Designing a minibinder for MinC

The target is the probable septum site-determining protein MinC from a Syntrophomonadaceae bacterium.

Target sequence: MFIEVKDYKSFTELQTAITDQLINSDNYSLGTPVYLDIGRNYMTNKQKRQIEDVLLDHGLHLKEIISRSMISQNLQEEKPLIEDMPRYESTSLICRNLRSGQKVFSYGNIVVLGDVNPGAEIIAVGNILIMGSLRGMAHAGARGDDKALIAAYRLNPTQIRIAEHITRPPDGEQGVGVHPEVARIKAGKVIIEKLKI

Starting binder sequence: SFFDDVFKKLQPKFKNYPADFKKNSEELIEFIKKFRKEVFEAIDESDELSEEQKKEDKKFIKFFTDFIIREIRKQQ

Predicted complex (target, then binder):
Amino acid sequence: MFIEVKDYKSFTELQTAITDQLINSDNYSLGTPVYLDIGRNYMTNKQKRQIEDVLLDHGLHLKEIISRSMISQNLQEEKPLIEDMPRYESTSLICRNLRSGQKVFSYGNIVVLGDVNPGAEIIAVGNILIMGSLRGMAHAGARGDDKALIAAYRLNPTQIRIAEHITRPPDGEQGVGVHPEVARIKAGKVIIEKLKI
Amino acid sequence: SFFDDVFKKLQPKFKNYPADFKKNSEELIEFIKKFRKEVFEAIDESDELSEEQKKEDKKFIKFFTDFIIREIRKQQ
């Protein structure tokens, strides 16, 4: 189950928004894991436990908090990214900037040492890793691997696709700082979050 | 971007590297290590990055370059 609340000014507003979404949803099963996307917000351990209690009151449990905040949400031990990445036999290394109209395809992973500018397109059957800014389009898991990921030093794409799932990241005001990010599928949706190493 | 400055310094050597990882893997690995060193220096010299951002950026650069080196060696 996926709950998204990105634009709240206080923790009380977050709690109300979650409760309202749960009251308005009549098709969830008891024990369903919840992924909570809070956008660029940060959540304390105390706040996390309060959200866990709210969800438990509805027969749900918190699986994960998804955040693009510079401040880490490391409230418990997490697996390194490398352990969650699907493995592919081949990797294409591109050591240049990609410009508008340029298209790159690989049957394996694609790694870019450079920027992917608007109008450029990168398509990989496997994972996509970009040492630079992703400002164009990237499609990982192009043959249906929904465990494929897209990671970049700066993730500001026009479009991201993983397997058949498409998203356009919101253009919002940046919080404190800019940091490396990853896009991956969670609960059937393409999610962008701070890259955890 | 500061990656552009790093690429400008390394671009002549980079254009001459072969795309075939199997034949020239050690030369590619050395290039990736030099690229990492230049990026770390650029991060340290940045006036726009906080000390926390510099730490996080270096972790990413190390992860990224270690992944590339592993992929080069795997395709031997």

All structures and effects on binding here are a model's predictions, not measurements.

Q: Is the E52K, F64M variant predicted to bind better, worse or the same as the starting design?

A: About the same, so the start remains the working design. Both changes are in the binder's third helix. Met64 keeps the old phenylalanine's contacts with target Leu129, Ile130 and Met131 but loses Val111 and Leu113, suggesting that the ring is dispensable. Binder Glu52 only grazed target Met70, while Lys52 sits near the like charge of target Lys194.

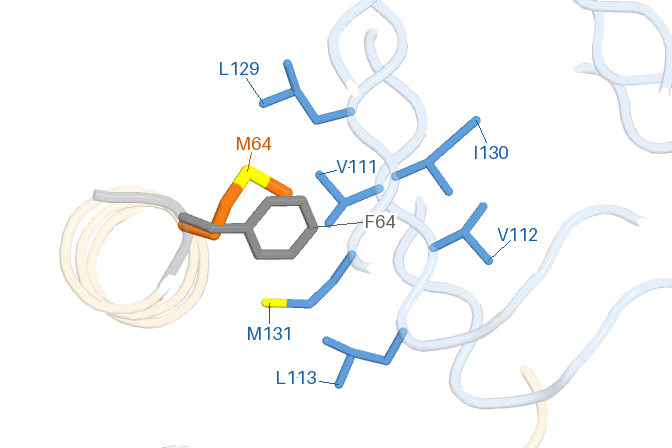
F64M beside target Val111, Leu113, Leu129, Ile130 and Met131, with the old side chain gray, the new one orange and target residues blue. Each close-up shows one of several predicted models, with close polar atoms joined by dashes; a bond that most other predictions lack is treated as absent in the text.

Q: Is E71D likely to harm binding?

A: Yes, it is predicted to be harmful and is dropped. In the third helix, Glu71 both hydrogen bonds to target Thr91 and rests against it. The shorter aspartate keeps only the bond, and binder Lys74 loses its hydrogen bond to the backbone of target Tyr88. These losses may account for the decline.

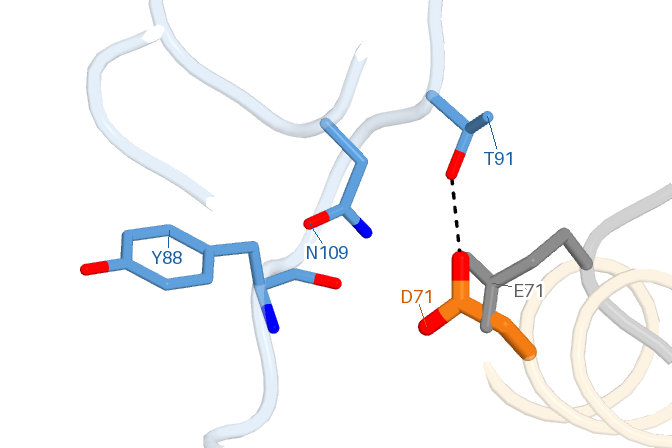
E71D with target Tyr88, Thr91 and Asn109.

Q: Does the F7L, E56I, F64V variant enhance predicted binding?

A: Yes, and it becomes the working design. In the first helix, Leu7 keeps touching target Gly114 and trades Leu113 for Met131. In the third, Ile56 gives up a salt bridge with target Lys194 to lie against His179 and Pro180, while Val64 retains only Met131.

Binder Gln11 also gains contact with target Arg96 and hydrogen bonds to Asn97 and the Leu113 backbone. Smaller side chains may let the first helix settle differently, but no single change can be credited.

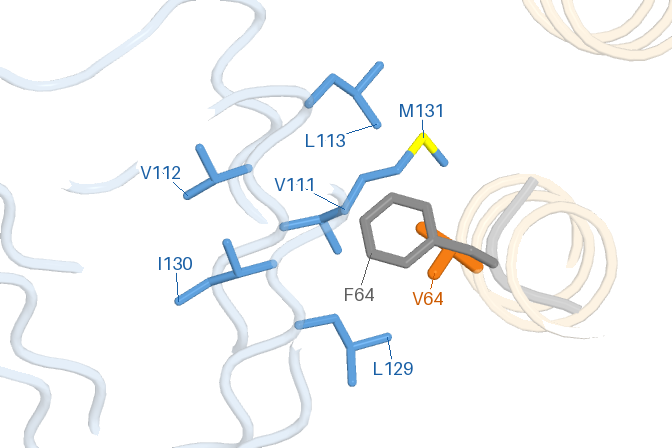
F64V with target Val111, Leu113, Leu129, Ile130 and Met131.

Q: Is the T65V variant expected to bind less or more avidly than the working design?

A: About equally, so it is not adopted. Thr65, in the third helix, has no steady target contact, and valine only brushes target Met131. Elsewhere, binder Gln11 loses its new contacts while Phe3, Asp4 and Tyr17 gain others, perhaps an even trade.

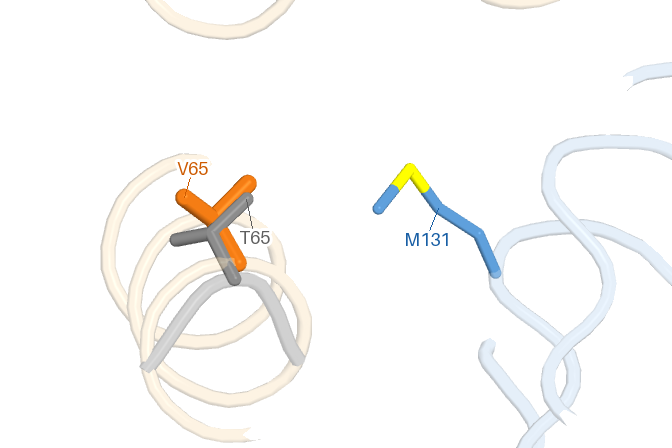
T65V with target Met131.

Q: Going by the prediction, would you keep F60S or drop it?

A: Drop it; predicted binding suffers greatly. Phe60, in the third helix, fills a largely hydrophobic site formed by target Met131, Ala152, Tyr153, Pro180, Leu195 and Ile197. With serine, the model cannot place the binder reliably. A small polar side chain presumably leaves this site unfilled.

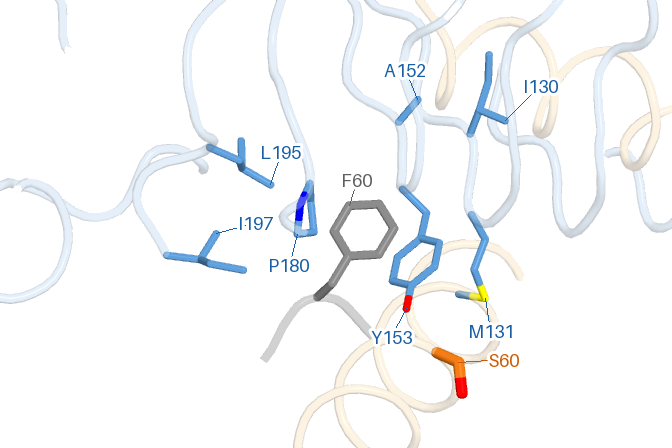
F60S, laid onto the earlier design's pose, with target residues including Met131, Tyr153, Pro180 and Leu195.

Q: Is F60V predicted to be better, worse or the same as the working design?

A: Far worse, and it is dropped. Again no dependable binding arrangement emerges. Valine is hydrophobic, so that property alone is not enough: the site seems to need the reach and broad face of the phenylalanine ring.

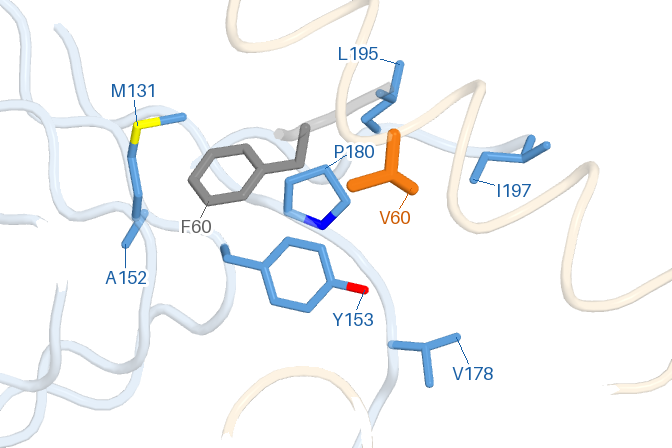
F60V with target residues including Met131, Ala152, Tyr153 and Pro180.

Q: Is the combination T65Y, F67S, E71S likely to harm binding?

A: Yes, the predicted harm is large, and the working design stands. All three are in the third helix. Phe67 lay against target Ile82, Met85, Asn109, Val111 and Leu129, whereas serine just grazes Leu129. Ser71 loses the hydrogen bond to target Thr91, Tyr65 hardly reaches target Met131, and the binder shifts. Removing the ring is a plausible cause, though this trial does not isolate it.

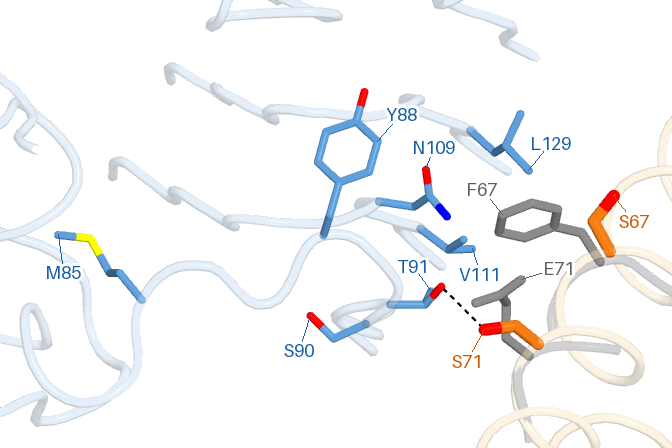
F67S and E71S with target residues including Met85, Thr91, Val111 and Leu129.

Q: Does the Y17V, F67I variant enhance predicted binding?

A: No, it reduces it and is discarded. Binder loop position 17 has no steady target contact before or after. Ile67 keeps target Leu129 and finds Leu149 but loses the ring's other partners. The binder moves, and its Gln11 lets go of target Arg96 and Asn97. A branched side chain may cover this broad patch poorly.

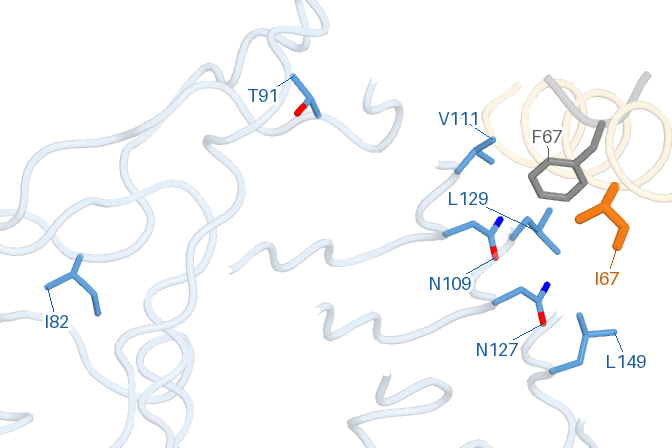
F67I with target residues including Ile82, Val111, Leu129 and Leu149.

Q: Is the L7K, Q11F, F67Q variant expected to bind less or more avidly than the working design?

A: Far less avidly, so it is dropped. The model finds no convincing placement. Lys7 puts a charge where leucine touched target Gly114 and Met131, Phe11 cannot make glutamine's side-chain hydrogen bonds, and Gln67 offers a polar group to a mostly hydrophobic patch. Any of these could contribute.

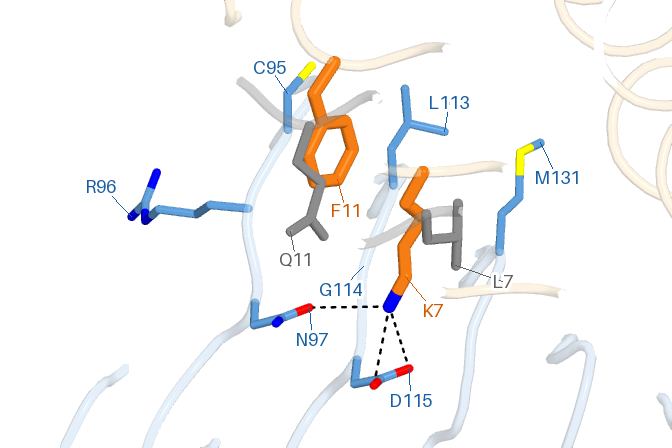
Q11F and L7K with target residues including Arg96, Asn97, Leu113, Gly114 and Met131.

Q: On predicted binding, would you keep or drop the F3Q, F60I, K74L variant?

A: Drop it; predicted binding falls sharply, and the binder's position becomes uncertain. The changes remove the first-helix ring touching target Met131 and Tyr153, the ring at binder position 60, and the lysine bonded to target Tyr88's backbone. The earlier serine and valine trials make position 60 a likely contributor.

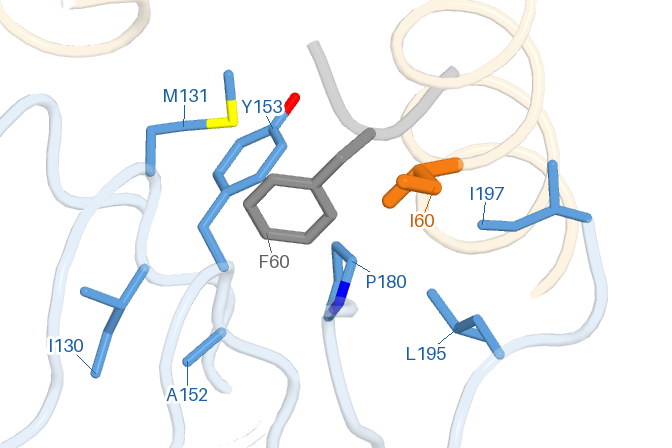
F60I with target residues including Met131, Tyr153, Pro180 and Leu195.

Q: Is the I61M, F67V variant predicted to be better, worse or the same as the working design?

A: Worse, so neither change is kept. In the third helix, Met61 meets target Met131 more fully than isoleucine did, but Val67 holds only target Leu129, and the binder shifts. Every variant lacking Phe67 has fared worse, which suggests the ring matters, although each carried other changes.

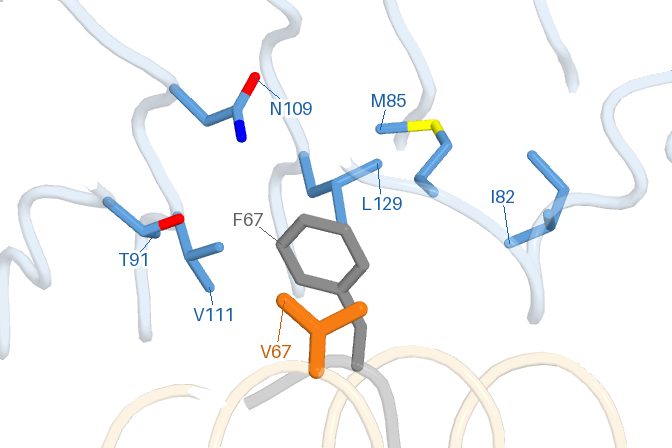
F67V with target residues including Ile82, Met85, Val111 and Leu129.

Q: Is D4S likely to harm binding?

A: No, it is predicted to help and joins the working design. Asp4, in the first helix, formed a salt bridge with target Arg154 but sat near the negative charge of target Asp115. Serine hydrogen bonds to Asp115 instead. Replacing repulsion with a bond apparently outweighs the lost bridge.

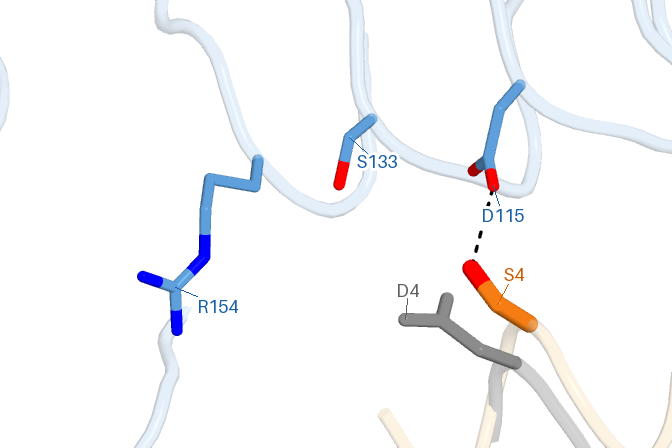
D4S with target Asp115, Ser133 and Arg154.

Q: Does E71N enhance predicted binding?

A: No, it is about unaltered, and Glu71 stays. Asparagine leaves target Thr91 and hydrogen bonds to Asn109. Binder Gln75 gains a bond to target Glu89's backbone, while binder Phe21 loses target Leu93. Since asparagine is as short as aspartate, length alone cannot explain the E71D result; the new bonds may compensate here.

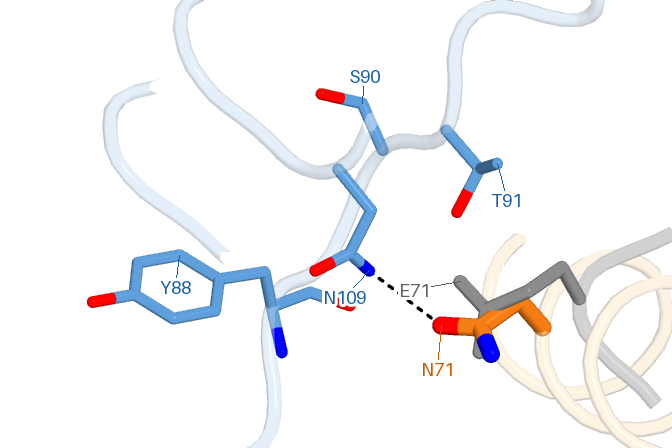
E71N with target Tyr88, Ser90, Thr91 and Asn109.

Q: Is the S4L, P18Y, D66L variant expected to bind less or more avidly than the working design?

A: Less avidly, and it is set aside. Leu4 exchanges the hydrogen bond to target Asp115 for contact with Gly132 and Tyr153. Binder positions 18 and 66 had no steady contacts; now Tyr18, in the loop, reaches target Leu93, and Leu66, in the third helix, skims target Ile82. Binder Ile68 loses Leu93. The added hydrophobic contact may not repay these losses.

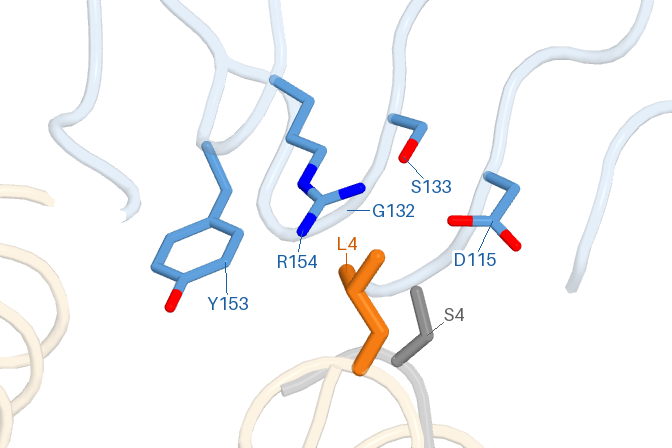
S4L, with the old binder laid onto the new pose, beside target residues including Asp115, Gly132 and Tyr153.

Q: Going by the prediction, would you keep or drop the L28Q, K74Y variant?

A: Keep it; predicted binding improves. Position 28, in the second helix, has no steady target contact as either residue. Position 74 goes from a light touch on target Tyr88 to one on Arg87. Binder Phe14 and Tyr17 gain contact with target Leu93, so the benefit may be indirect; the changed residues' own contacts do not explain it.

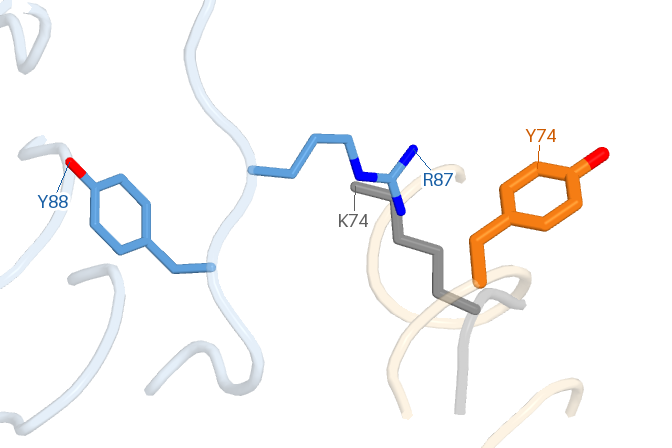
K74Y with target Arg87 and Tyr88.

This is the best design overall. It carries D4S, F7L, L28Q, E56I, F64V and K74Y, and is predicted to bind far better than the start, with a confidently modelled interface.

Final binder sequence: SFFSDVLKKLQPKFKNYPADFKKNSEEQIEFIKKFRKEVFEAIDESDELSEEQKKIDKKFIKFVTDFIIREIRYQQ

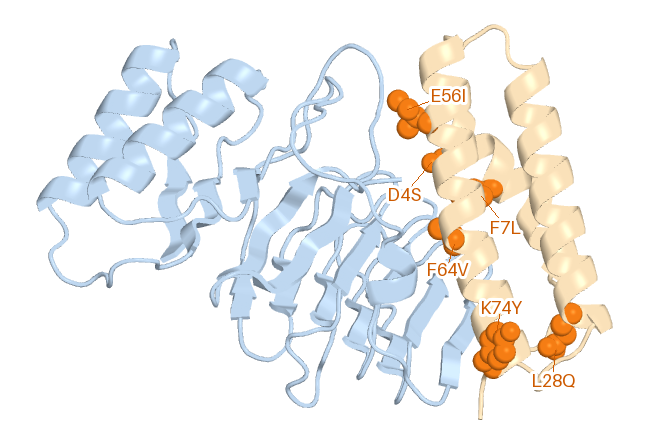
The whole final complex, with the target pale blue, the binder pale orange and side chains that differ from the start as orange spheres.

The predictions favor a binder anchored by aromatic rings on its third helix: Phe60 in the site around target Met131, Tyr153 and Pro180, and, less directly tested, Phe67 across target Ile82, Met85, Val111 and Leu129. Around these, the best design uses smaller hydrophobic side chains at binder positions 7, 56 and 64, a combination tested only together.

At the polar edges, the predictions favor a small hydrogen-bond donor at binder position 4, facing target Asp115, and glutamate or asparagine at 71. The best design also retains Gln11 beside target Asn97. The things to avoid are smaller or polar replacements for the anchoring rings, aspartate at 4 or 71, and assuming that more hydrophobic contact always helps.